Designing a minibinder against GlvR

The target is GlvR, a helix-turn-helix transcriptional regulator from Thomasclavelia ramosa, or possibly one domain of it. The site spans helices near its N-terminus and an extended stretch near its C-terminus.

Target sequence: MLINQLDDEIIKNLSQSELYILHYVYDHPDEVIDMSIQELAKAVAFSSATILRFCKKLNFSGFAEFKFALKQQNKEIANLKKPISSMDSITSLYDDID

Starting binder, 90 residues long: QIPFYKGYSIEEIVEIIKKAKKKKEAALISYPDNGDYNWLLVHFVREKDDNGNRILKVYLLFGYPKSEKSYKKQEKFKKELKKKVKEVLQ

No experiment stands behind these structures or outcomes; all are predictions. Each design edits the incumbent, the best binder so far.

The first design combines F62Y, in the binder's fourth strand, with K78R, in its second helix. The start has no reliable pose, so the old contacts are unknown. How does this design fare against it? It is predicted to fare better, and becomes the incumbent. The backbone of Y62 hydrogen-bonds to target Y26 and the backbone of target S86, while R78 bonds to the backbone of target S85. These links may settle the pose, but neither edit can be credited alone.

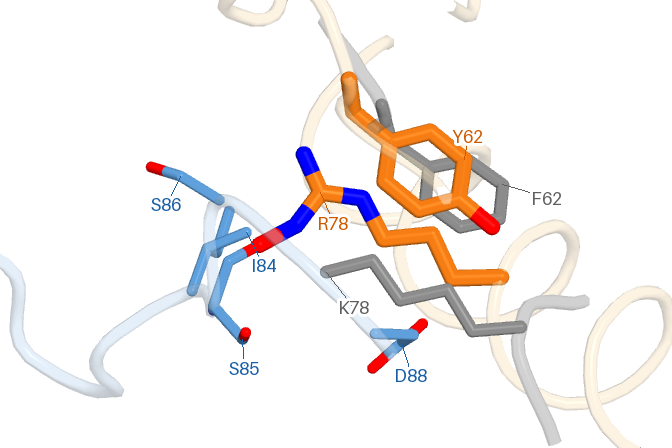
F62Y and K78R near target I84, S85, S86 and D88, with old side chains gray, new ones orange and target residues blue. In every panel, a dashed line is a polar contact in that particular model; the discussion ignores those that don't recur across predictions.

Binder H43, in the third strand, rests against target L19 and hydrogen-bonds to target H23. Does H43W enhance affinity over the incumbent? No, predicted affinity is diminished. Tryptophan touches target L19, H23 and M87 but loses the hydrogen bond, which extra bulk apparently cannot replace.

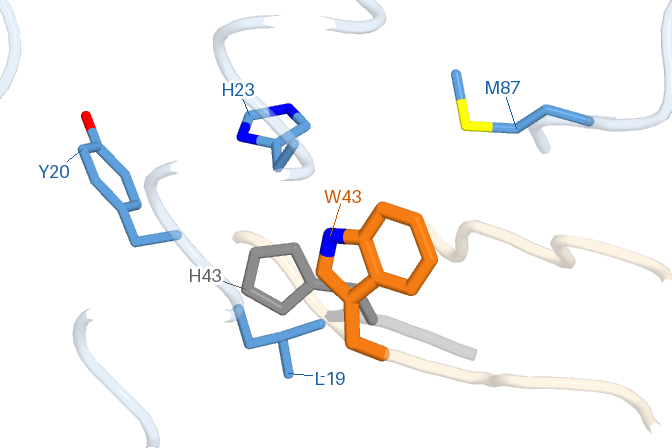
H43W near target L19, Y20, H23 and M87.

Binder V45, in the same strand, has no lasting target contact. Is V45T predicted to be the better binder? No, it is predicted to be worse, and no longer docks reliably. The contacts do not explain why.

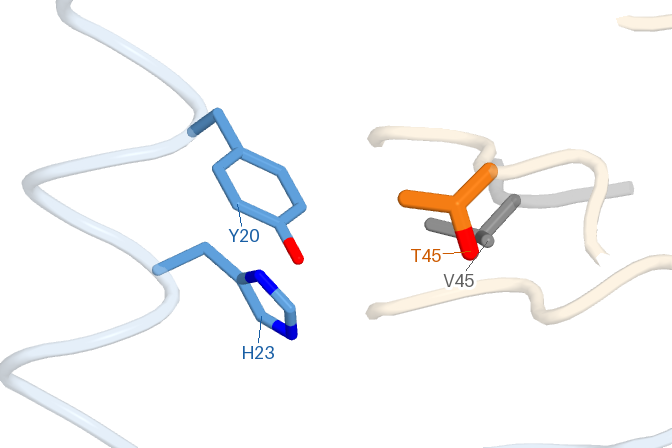
V45T near target Y20 and H23.

Binder K82, in the second helix, lies against target D88 and I90. Which way does K82I shift affinity? Neither way; predicted affinity is about unchanged, and the incumbent stays. Isoleucine touches the same pair, suggesting that lysine's hydrocarbon stem does much of the work.

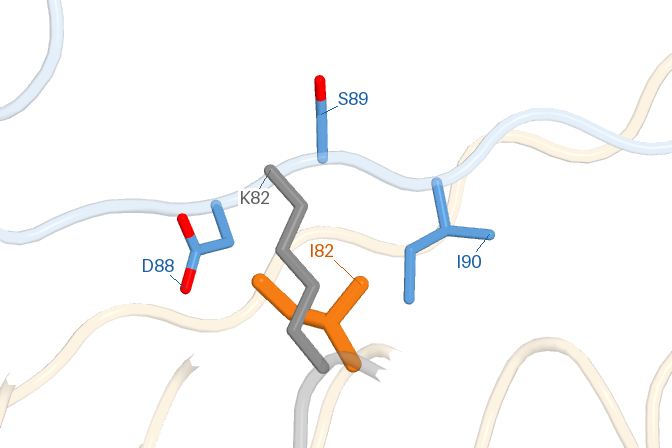
K82I near target D88, S89 and I90.

K82N replaces that same lysine beside target D88 and I90. True or false: this design binds less tightly than the incumbent? True, as modelled, and no dependable pose emerges. Asparagine is probably too short and polar to supply the packing that lysine and isoleucine both offer.

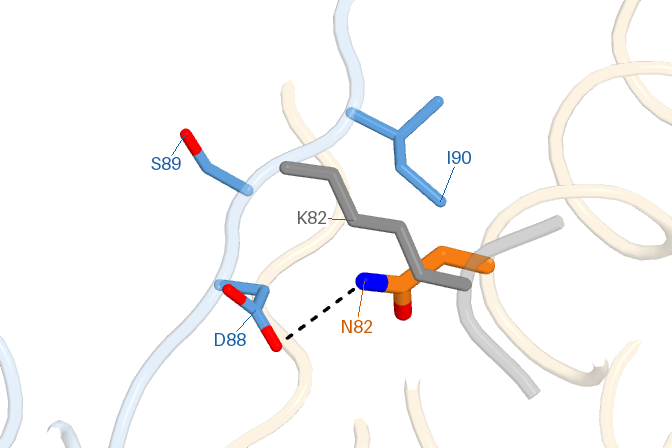
K82N near target D88, S89 and I90.

Binder Y59, in the fourth strand, touches target H23, M87 and S89. Does Y59K give better affinity? No, poorer affinity is predicted. Lysine keeps the latter two contacts but loses target H23, which likely prefers a flat ring to a flexible, charged chain.

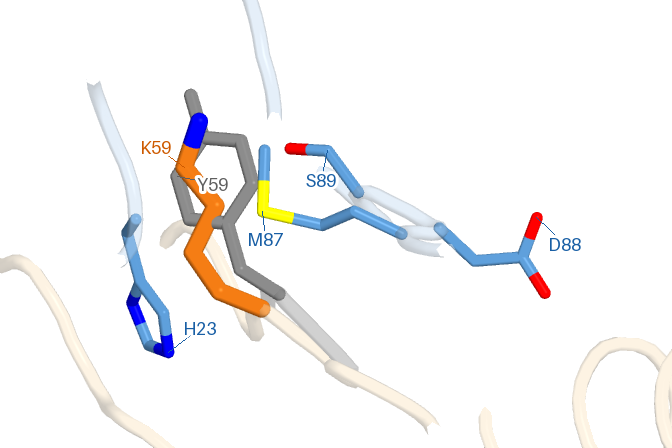
Y59K near target H23, M87, D88 and S89.

Binder R54, also in the fourth strand, packs and pairs backbones with target Y94 and forms a salt bridge with target D96. How does R54S fare against the incumbent? It fares worse in the prediction. Serine keeps both contacts with target Y94 but offers D96 only a hydrogen bond, so positive charge seems useful beside this acidic tail.

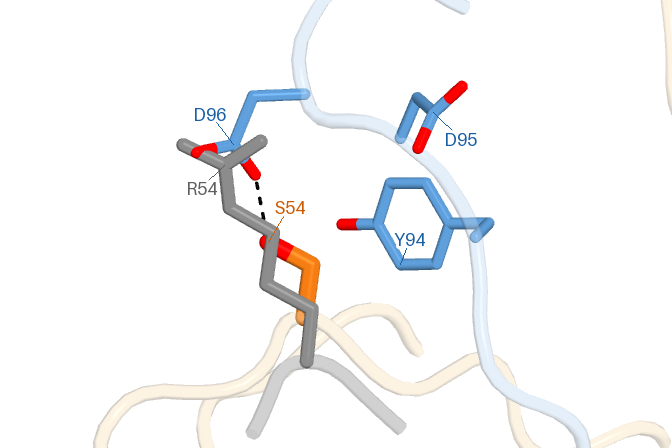
R54S near target Y94, D95 and D96.

Binder F4, in the first strand, sits against target D8. Does F4Y show enhanced affinity? Yes, computed affinity is enhanced, and the edit is kept. Tyrosine retains the packing, hydrogen-bonds to target D8 and reaches target K12. Its hydroxyl plausibly gives the carboxylate a partner that phenylalanine cannot provide.

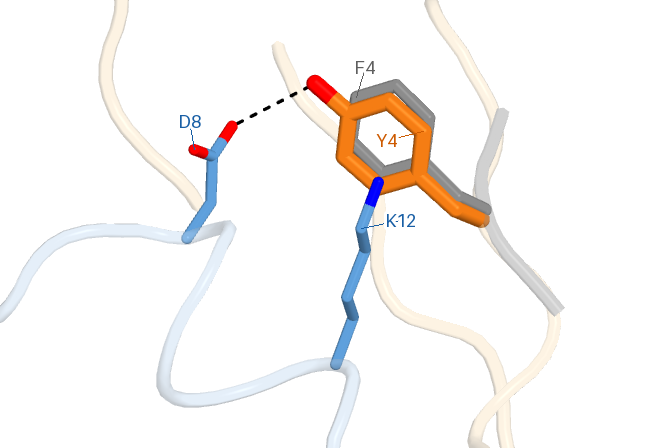
F4Y near target D8 and K12.

Binder I55, in the fourth strand, only grazes target T91, S92, L93 and Y94. Is I55A predicted to be the better binder? Yes, and it becomes the incumbent. Alanine just brushes target T91 and S92, while binder K82 gains a salt bridge with target D88. Trimming little-used bulk may let the chains settle, though the local contacts offer no clear reason.

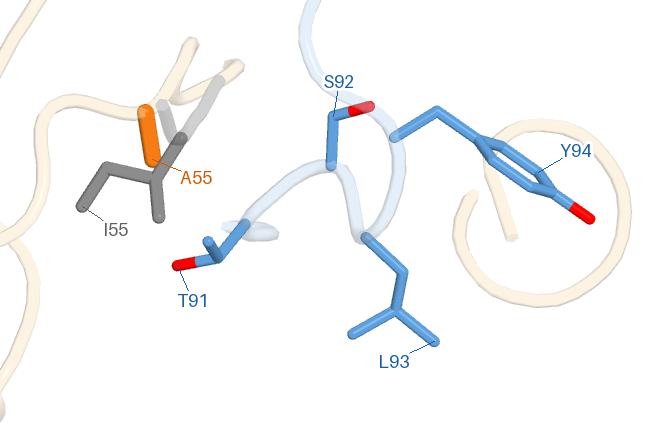
I55A near target T91, S92, L93 and Y94.

Binder L60, further along that strand, pairs backbones with target D88 and nestles against target D88 and I90. In which direction does L60V move affinity? Downward; predicted affinity drops steeply. Valine keeps the backbone bond but loses both packing contacts, probably for lack of reach.

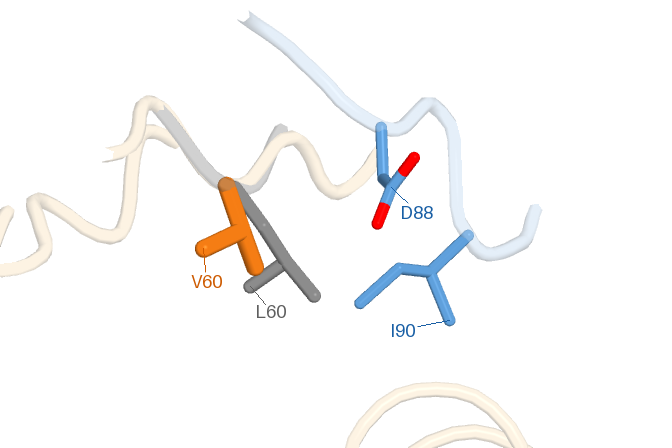
L60V near target D88 and I90.

In the current incumbent, binder H43 touches target L19, Y20 and H23, still hydrogen-bonding to the last. True or false: H43W binds less tightly in this setting? True, and the predicted loss is large. Tryptophan again meets target L19, H23 and M87 without the hydrogen bond. Binder Y4 also loses its hold on target D8, suggesting that the larger ring shifts the fit.

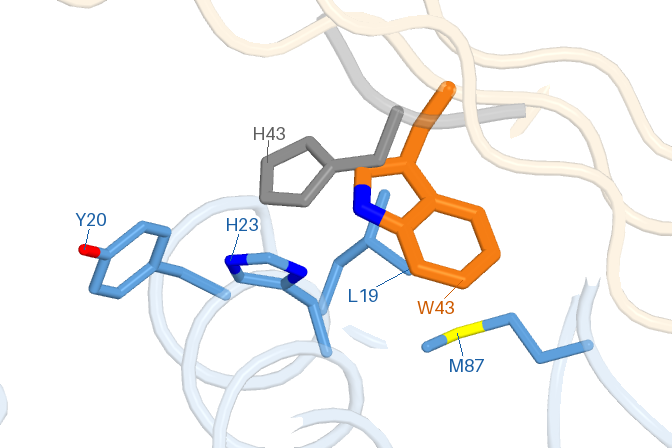
H43W near target L19, Y20, H23 and M87.

L60M returns to the binder leucine that lies against target D88 and I90. Does it give better affinity than the incumbent has? No, far poorer affinity is expected. Like valine, methionine keeps only the backbone bond. Since both a shorter and a longer chain lose the packing, leucine's particular shape seems to matter beyond reach alone.

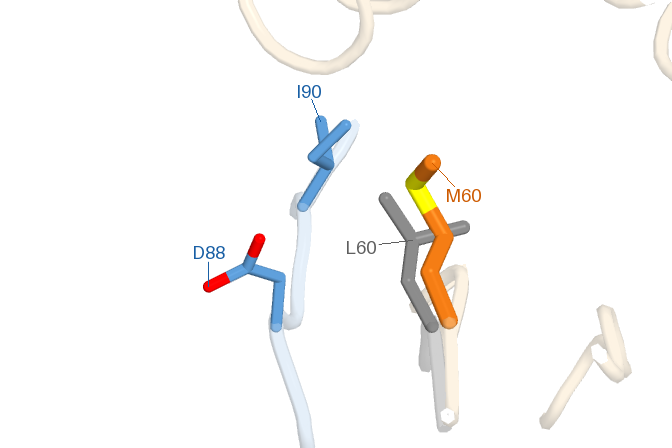
L60M near target D88 and I90.

Binder N53, in the fourth strand, makes no consistent target contact. How does N53R fare? It is predicted to fare far worse. Arginine merely skims target L93, while binder Y4 and Y71 lose packing with target D8 and L80, respectively. Nothing local explains so large a loss.

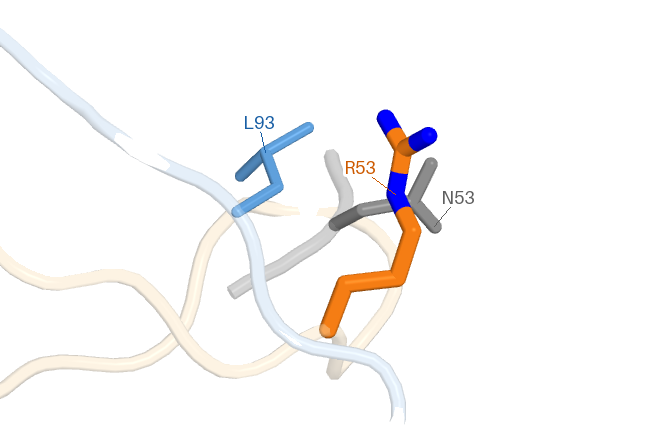
N53R near target L93.

Binder K57, in the same strand, has only faint contact with target I90 and T91. Does K57N enhance affinity? Yes, modelled affinity is enhanced, and the edit is carried forward. Asparagine settles against target T91, and binder L61 gains contact with target L22. A short, neutral side chain may fit more comfortably beside threonine.

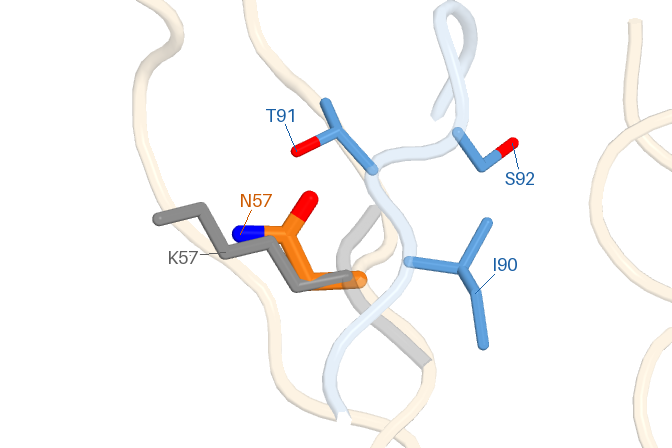
K57N near target I90, T91 and S92.

H43V replaces the binder histidine that now touches target L19 and H23 and hydrogen-bonds to the latter. Is this predicted to be the better binder? No, it is predicted to be far worse. Valine holds no lasting target contact. Together with the tryptophan results, this suggests that the position needs histidine's size and hydrogen bonding.

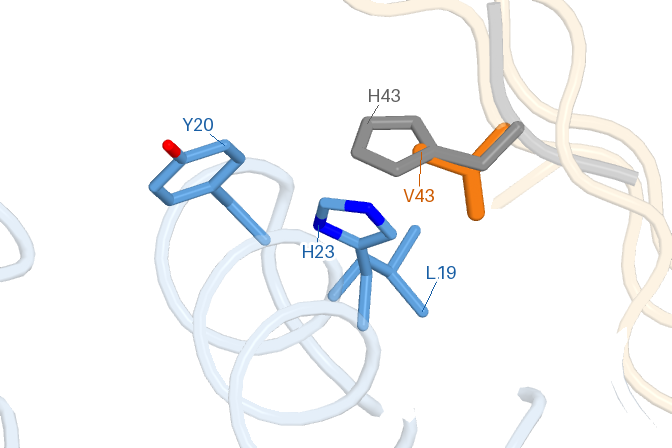
H43V near target L19, Y20 and H23.

Binder Y64, in a loop, shares a backbone hydrogen bond with target N4. Which way does Y64I shift affinity? Sharply downward, by prediction. Isoleucine touches target N4 and I77, but the backbone bond disappears. Branching close to the main chain may push the loop out of position.

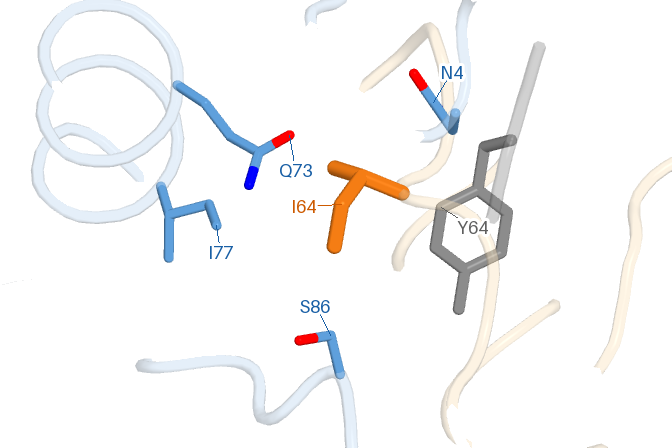
Y64I near target N4, Q73, I77 and S86, with the old binder overlaid on the new pose.

Binder L61, in the fourth strand, fits among target L22, H23, Y26 and M87. True or false: L61I binds less tightly than the incumbent? True; it is predicted to bind far less tightly. Isoleucine keeps all but target L22, and neighboring binder Y62 loses its backbone bond to target Y26. Moving the branch point probably disturbs a close fit.

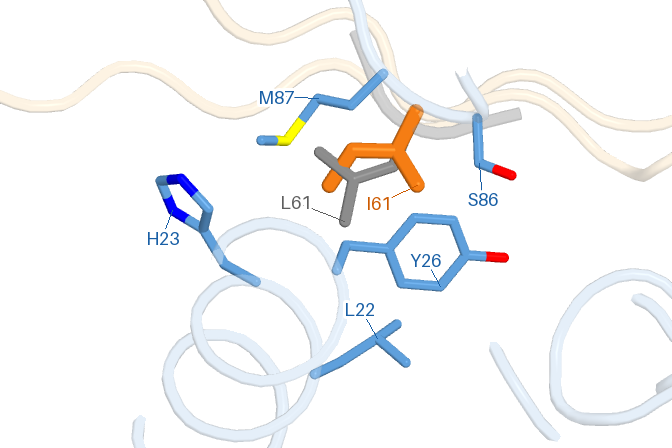
L61I near target L22, H23, Y26, S86 and M87.

The best design overall carries F4Y, I55A, K57N, F62Y and K78R. It is predicted to bind far better than the start, with a confidently modelled interface.

Final sequence: QIPYYKGYSIEEIVEIIKKAKKKKEAALISYPDNGDYNWLLVHFVREKDDNGNRALNVYLLYGYPKSEKSYKKQEKFRKELKKKVKEVLQ

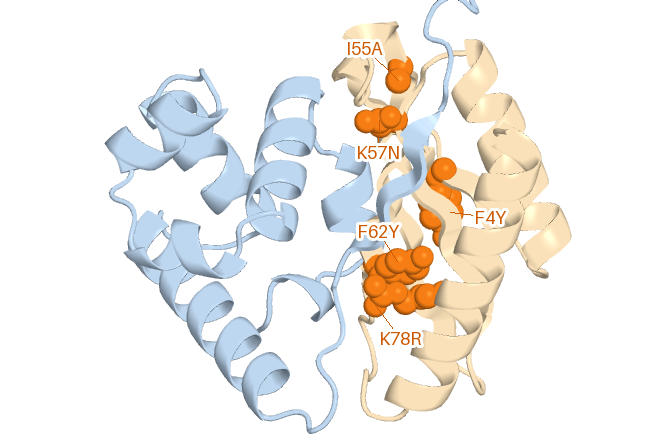
The final complex, with the target pale blue, the binder pale orange and side chains that differ from the start as orange spheres.

The predictions favor a binder strand that pairs with the target's extended stretch, joining the backbones of binder L56, V58, L60 and Y62 to target S92, I90, D88 and S86. Along that strand they favor leucine at 60 and 61, an aromatic ring at 59, a small residue at 55 and a short, neutral polar one at 57. Binder Y62 and R78 are supported only as a pair.

Against the target's helices, the predictions favor rings that also hydrogen-bond: binder H43 for target H23, and binder Y4 for target D8. They also favor positive charge at binder 54, facing the acidic tail, and enough hydrocarbon at binder 82 to cover target I90. They discourage reshaping the two leucines, trading hydrogen bonds at binder 43 or 64 for packing, and assuming that residues without steady contacts, such as binder V45 and N53, are free to change.